Interviewer: Which surface does the binder cover? The target is a Chitinophaga protein containing an Activator of Hsp90 ATPase homologue 1/2-like C-terminal domain: MRKLFIEKAIIIDAHISDVWKVLTDPQLNKQWIQEWWPELETLEADWRPGGHVVWKLKDGQTGADGKVTIADPYTMLSFSFRINEPNTSKQEIITYKLEERDNHTYLLVTVGDYGDTPEHELCYPGAVESWDLSLPKIKALSEK

The starting minibinder has 64 residues: MKKNYKGKDFSDLTEEEKKELKKEVRKYYEENGVEEAHEYLKEQRKKGFSPNVSPPIYYKLLRN

Modelled complex:
């Protein structure tokens, strides 16, 4: 098996607290998640270590769930994403790291591992696309 | 002529349409591999011949 991670960075002309809000506030984060997941109704999350994360769909079903491992406000957020499908245990870890740089925020998104099994690798190209769609929207929402 | 799904989400498809899309994408994947199947679906979406497909739905289309 090979290690396969998404690692994407973006510079945002906004305060770190504004970026954090766009990532965590359900009214804001649904707007950029819906760029790639239009069926999403809301992300319900308890942003504390051990907290549950639930991606709820418009049809009332759970699309995915996860758990928070790291929640260091304005600095780092790490949580799992497990698709709601029978007969699979696949999940990936999504990690946001934020740093203040002069008058803007550096955001690093790391997601993986997609290379631990051949079945998990099926998700990789779609996941790359989803973050390519999300990051410009996260930036735009933060800079409003 | 293929059906036009431009702007539609996967959830807007009938169960028969979902099965046909899965069959098409699975066949492409089996012949060409996962990256080509993803690119194929992206191109079909641009042409209007595929609905919007989220990464969770894409995974469902490819697995057995």

Designer: It covers a helical stretch of the target from E119 to S130, a patch from W36 to E39, and the region from I83 to K90. The structures and outcomes here are all computed predictions, with no measurement behind them.

Interviewer: Binder D9 touches target P38, while binder Y59 nestles against target I83, L122 and C123 and hydrogen-bonds to T88 and E119. Consider D9->N + Y59->L. Does it raise, lower or preserve binding?

Designer: It lowers predicted binding, leaving no reliable placement. Leucine may underfill the ring's site, though either mutation could be responsible.

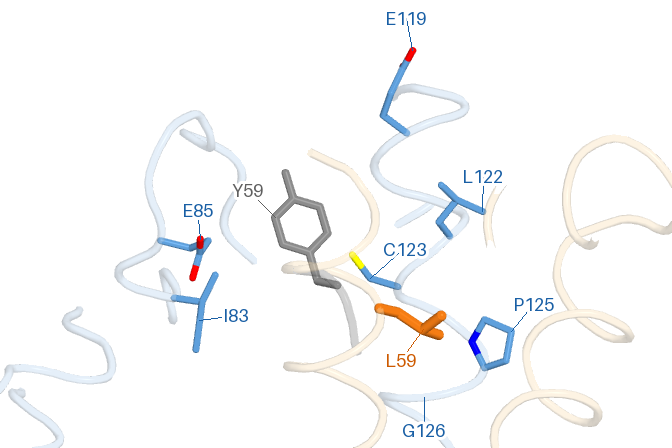
Y59->L near target I83, L122 and C123, with the old side chain gray, the new orange and target residues blue. Throughout, dashed lines are the polar contacts of just the one model drawn; some don't hold up in repeat predictions, and the text doesn't count them.

Interviewer: Binder P55 meets target W36, G126 and S130, and binder L62 meets target L122. Does P55->M + L62->V reduce binding?

Designer: Yes, modelled binding drops, and the docking is uncertain. Methionine might crowd proline's niche, or valine fall short of target L122.

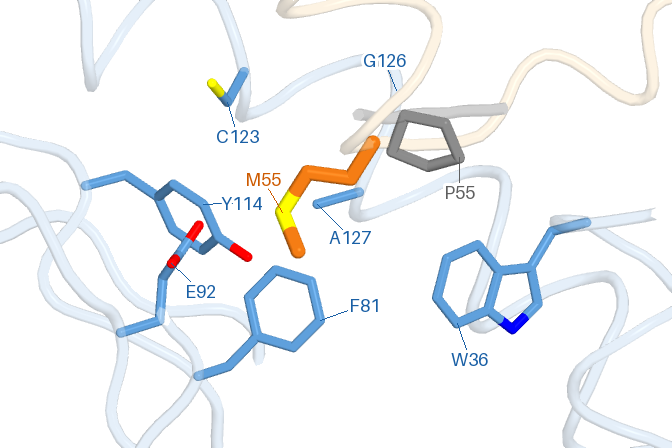
P55->M near target W36, G126 and A127.

Interviewer: Binder V34 touches target L122 and P125; binder R63 forms salt bridges with target E85 and E119. Does V34->A + R63->V hold the target more firmly?

Designer: No, less firmly in the prediction, with no dependable pose. Both side chains shrink, plausibly giving up contact.

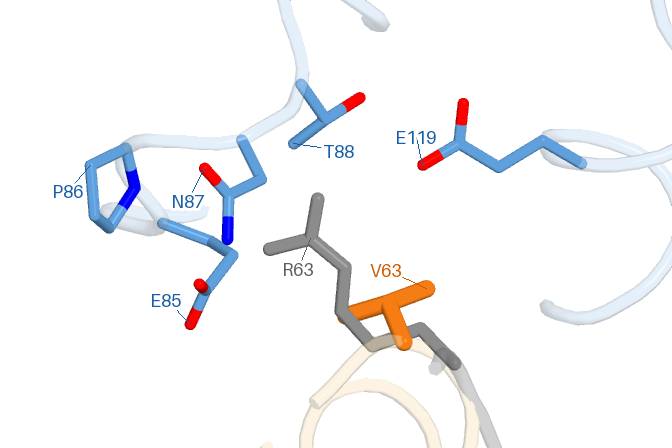
R63->V near target E85, N87 and E119.

Interviewer: Binder E35 grazes target P125, and binder S54 rests on target W36 and W37. Is E35->L + S54->H an upgrade or a downgrade?

Designer: A predicted downgrade, without a settled arrangement. Histidine may be too bulky beside the tryptophans.

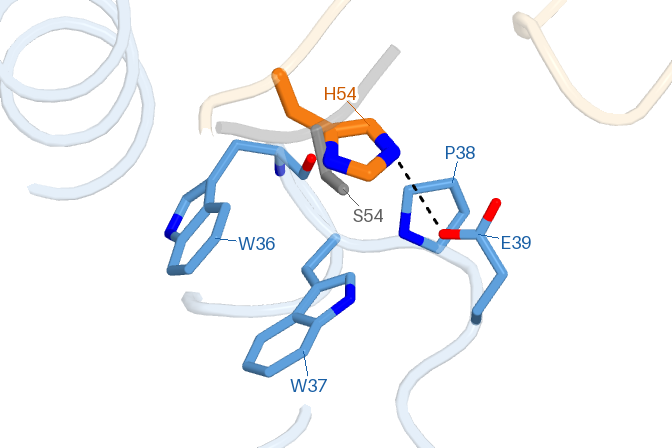
S54->H near target W36 and W37.

Interviewer: Binder K18 has no steady contact, H38 hydrogen-bonds to target E129, and binder R63 has its salt bridges. Should K18->Q + H38->F + R63->I bind worse than the start?

Designer: No, it is expected to bind better and becomes the current lead. Binder F38 lies on target P125, G126 and E129 without the hydrogen bond, and binder I63 leans on target E85. Nonpolar packing may compensate for the lost polar bonds, as may a new salt bridge from binder K42 to target E129.

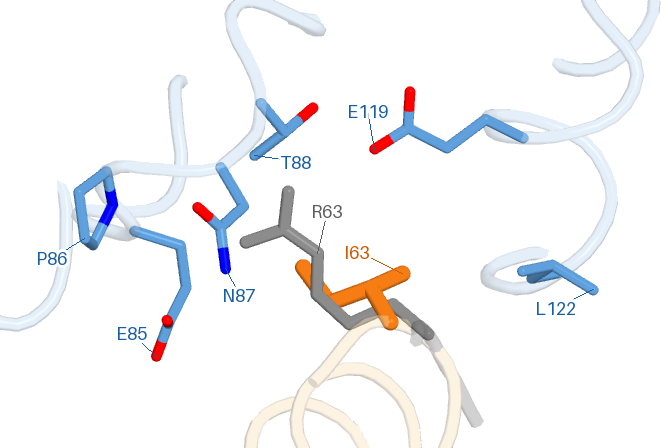
R63->I near target E85, N87 and E119.

Interviewer: Binder F38 has that packing, while Y58 only brushes target L122. Does F38->Y + Y58->F strengthen binding?

Designer: Yes, computed binding strengthens, and both mutations stay. Binder Y38 keeps the ring contacts and adds a hydrogen bond to target E129, the likeliest benefit, since binder F58 remains peripheral.

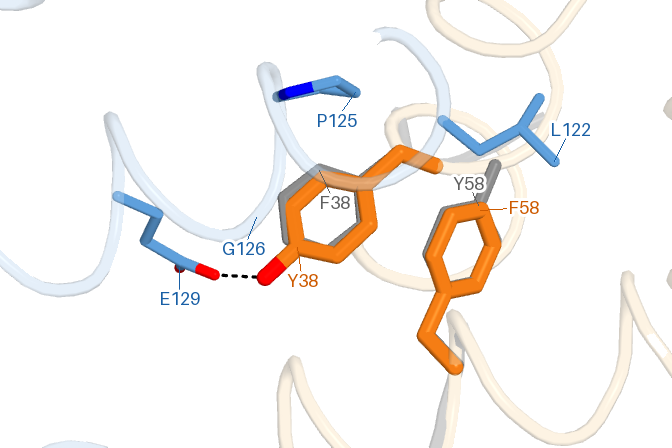
F38->Y + Y58->F near target L122, P125 and E129.

Interviewer: Binder S11 has no lasting contact, I57 skims target E39, and binder Y59 hydrogen-bonds to target T88. What does S11->K + I57->T + Y59->F do to binding?

Designer: It raises predicted binding, and all three carry forward. Binder F59 keeps the packing on target I83, T88, K90, E119, L122 and C123, suggesting the hydroxyl is dispensable. Binder K60 gains a hydrogen bond to the target's N84 backbone, but no mutation can be credited alone.

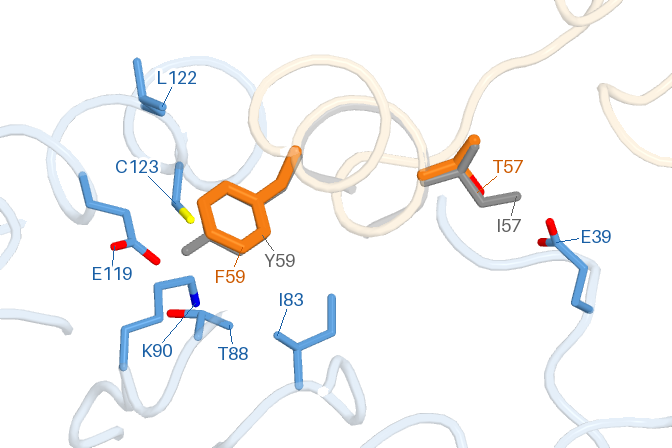
Y59->F + I57->T near target E39, I83, T88 and L122.

Interviewer: Binder D9 now hardly reaches target P38, and binder S54 just grazes target W36, W37 and E39. Does D9->S + S54->D reduce binding?

Designer: No, modelled binding increases, making this the current lead. Binder D54 settles against target W37, and binder K11 against target E39. Removing the binder's D9 charge may ease repulsion near that glutamate.

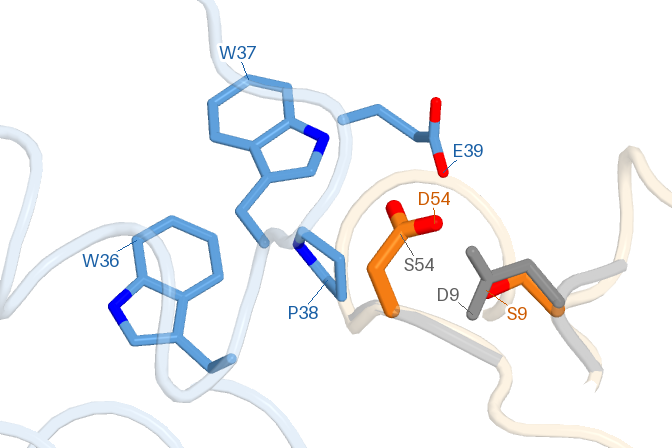
S54->D + D9->S near target W37, P38 and E39.

Interviewer: Binder F59 fills its site, K60 bonds to target N84, and binder I63 touches target E85, N87 and T88. Does F59->L + K60->R + I63->F grip more firmly?

Designer: No, far less firmly, by prediction. Binder R60 forms a salt bridge with target E85, but binder L59 loses target I83, T88, K90 and E119. The lost packing probably outweighs the added charge pairing.

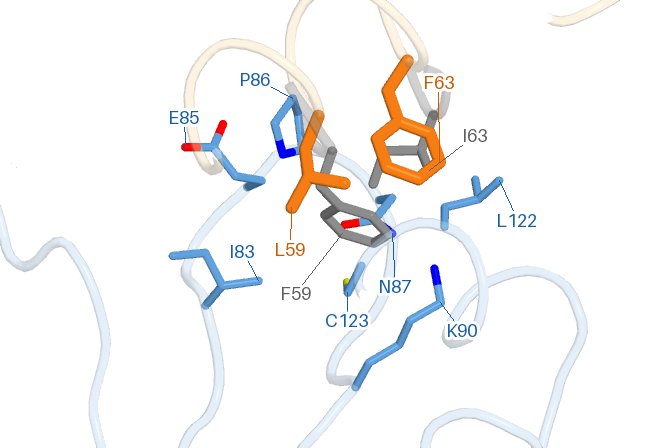
F59->L + I63->F near target I83, N87 and L122.

Interviewer: Binder K11 touches target E39, binder Y38 bonds to target E129, and binder I63 lies against target E85. Is K11->S + Y38->F + I63->E an upgrade or a downgrade?

Designer: A large predicted downgrade, with no trustworthy placement. Losing the hydroxyl and putting an acid beside target E85 could both hurt.

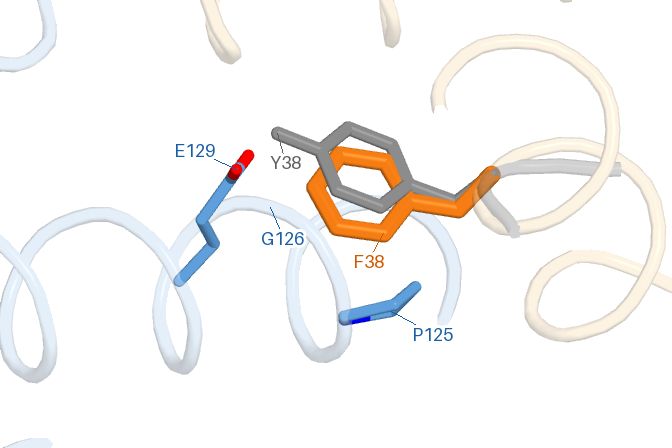
Y38->F laid onto the earlier design's pose, near target P125, G126 and E129.

Interviewer: Binder Y38 and F59 have their ring contacts, and N64 hydrogen-bonds to target E85 and N87. Should Y38->H + F59->A + N64->S bind worse than the current lead?

Designer: Yes, it is expected to bind far worse, and its position is unresolved. Alanine probably leaves the phenylalanine's site largely empty, though the other mutations may contribute.

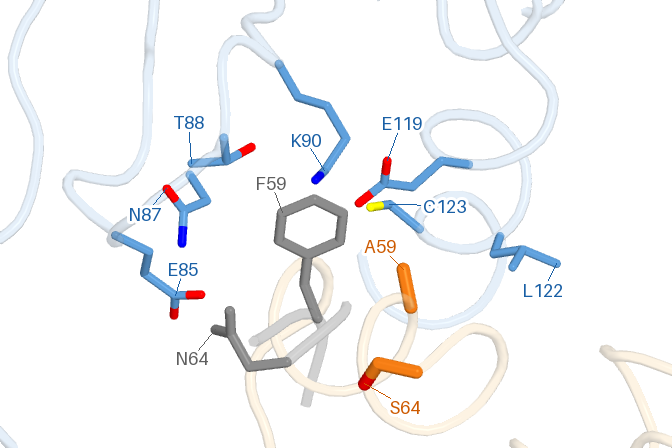
F59->A + N64->S near target E85, N87 and L122.

Interviewer: The binder's own E39 and F49 make no steady contact. Does E39->K + F49->R strengthen binding?

Designer: No, computed binding stays about the same, and neither is kept. Neither engages the target, although binder K42 replaces R45 in the salt bridge to target E129.

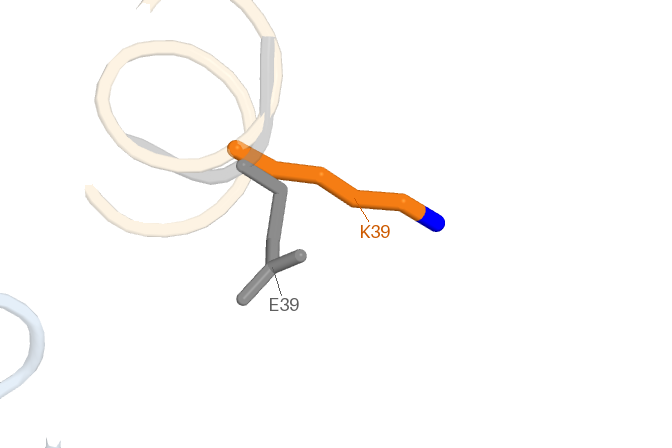
Binder E39->K, with no target residue close enough to draw.

Interviewer: Binder F10 and T14 also lack stable contacts. Does the step F10->Y + T14->S raise, lower or preserve binding?

Designer: It preserves predicted binding, probably because both conservative mutations remain off the interface. The current lead stands.

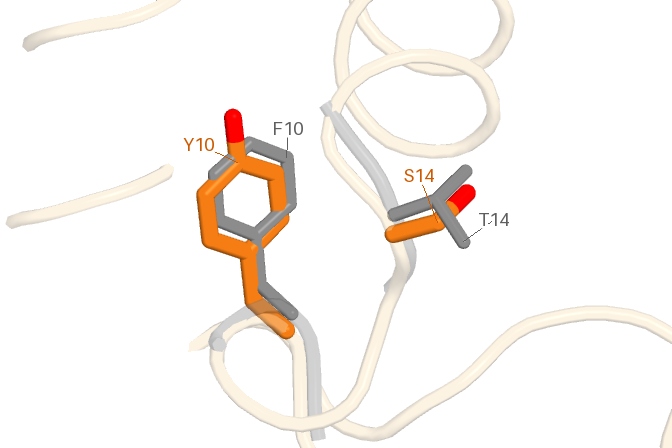
F10->Y + T14->S, with no target residue close enough to draw.

Interviewer: Binder D54 rests on target W37, and binder K60 engages target N84 and E85. Does D54->L + K60->N reduce binding?

Designer: Yes, modelled binding falls sharply. Both replacements scarcely reach the target, the binder shifts, and its F59 loses target I83. Asparagine may be too short to do lysine's job.

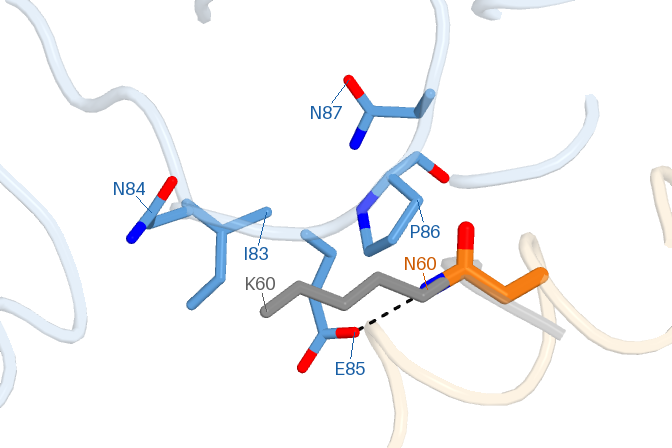
K60->N near target N84 and E85.

Interviewer: Binder S9 brushes target E39, and binder R45 forms a salt bridge with target E129. Does S9->D + R45->E hold the target more firmly?

Designer: No, the predicted hold is weaker. Binder D9 brings like charge near target E39, and binder E45 loses contact, although K42 takes over the bridge. Added acids seem ill suited to these acidic spots.

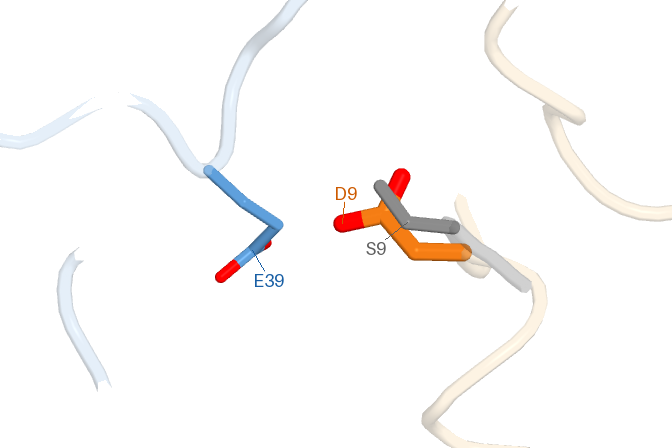
S9->D near target E39.

Interviewer: Binder K11 meets target E39, while binder K42 and R45 meet target E129. Is K11->R + K42->R + R45->H an upgrade or a downgrade?

Designer: A steep computed downgrade, with no credible docking. Short, mostly neutral histidine may substitute poorly for arginine, but there are no contacts to confirm that.

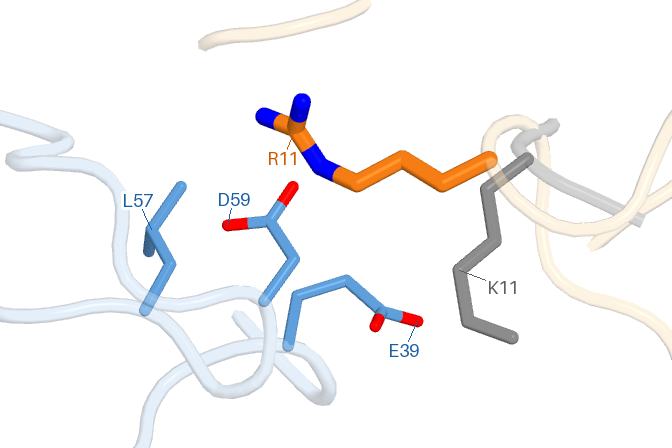
K11->R near target E39, L57 and D59.

Interviewer: Binder Y29 touches target L122, and binder R45 pairs with target E129. Should Y29->V + R45->M bind worse?

Designer: Yes, far worse in the prediction, without a clear pose. Valine likely covers less of target L122, and methionine cannot form a salt bridge.

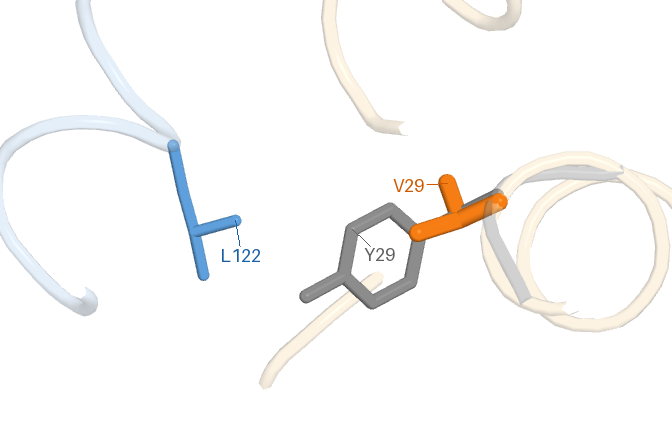
Y29->V laid onto the earlier design's pose, near target L122.

Interviewer: Binder E35 skims target Y124 and P125, binder Y38 bonds to target E129, and binder L62 touches target L122. Does E35->R + Y38->F + L62->F strengthen binding?

Designer: No, predicted binding gets much weaker. These positions keep their neighbours, but the hydrogen bond to target E129 disappears, as does binder K60's to target N84. Those losses may matter, as might the extra bulk of binder F62.

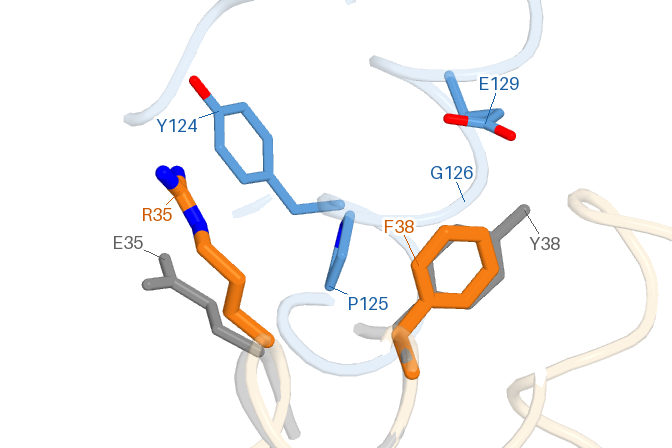
Y38->F + E35->R near target Y124, P125 and E129.

Interviewer: Binder P56 sits against target W36, W37 and I83, and binder K60 bonds to target N84. How does P56->I + K60->Y affect binding?

Designer: It greatly lowers modelled binding. Binder I56 keeps proline's partners, but Y60 touches target E85 without bonding to N84, and binder I63 and N64 lose contacts nearby. A looser hold on that target loop is a plausible cause.

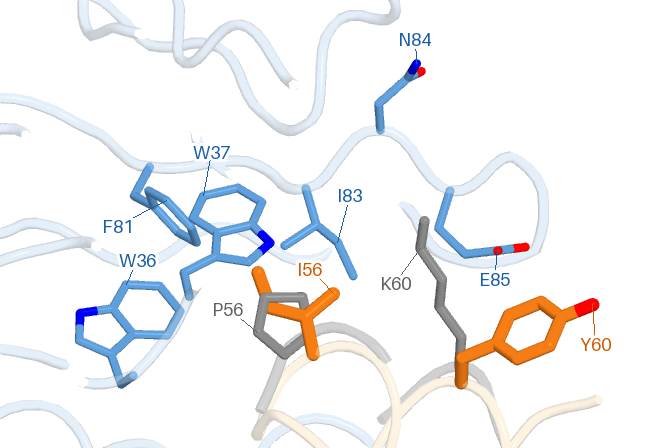
P56->I + K60->Y near target W36, W37, N84 and E85.

Interviewer: Which design is best overall?

Designer: The one carrying D9->S + S11->K + K18->Q + H38->Y + S54->D + I57->T + Y58->F + Y59->F + R63->I. It has a confidently modelled interface and is predicted to bind far better than the start: MKKNYKGKSFKDLTEEEQKELKKEVRKYYEENGVEEAYEYLKEQRKKGFSPNVDPPTFFKLLIN

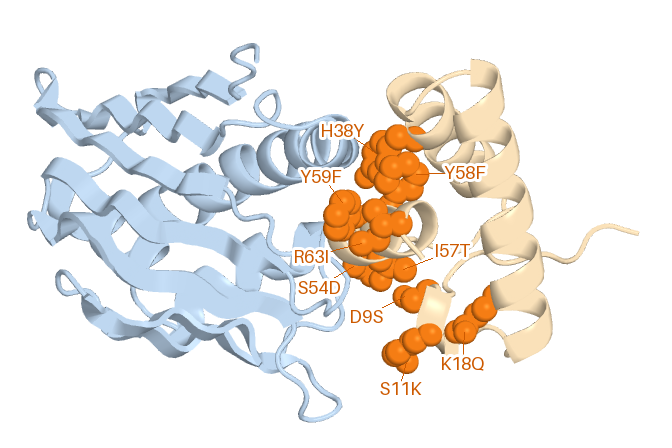
The whole final complex, with the target pale blue, the binder pale orange and side chains that differ from the start as orange spheres.

Interviewer: What does this target want from a binder?

Designer: Mutations come in groups here, so individual preferences are inferences. The predictions favor an aromatic ring at binder position 59, against target I83, L122 and C123, with binder Y29, V34 and L62 also covering target L122. Around target E129, they favor binder Y38 for packing and a hydrogen bond, plus a salt bridge from R45. Compact binder residues D54, P55 and P56 suit the target's tryptophans, while binder K60, I63 and N64 hold the target loop from N84 to T88.

They disfavor designs that remove the ring at binder position 59, drop the hydroxyl at 38, add bulk at 54 to 56, replace the lysine at 60, or put acids at 9, 45 or 63, near the target's glutamates.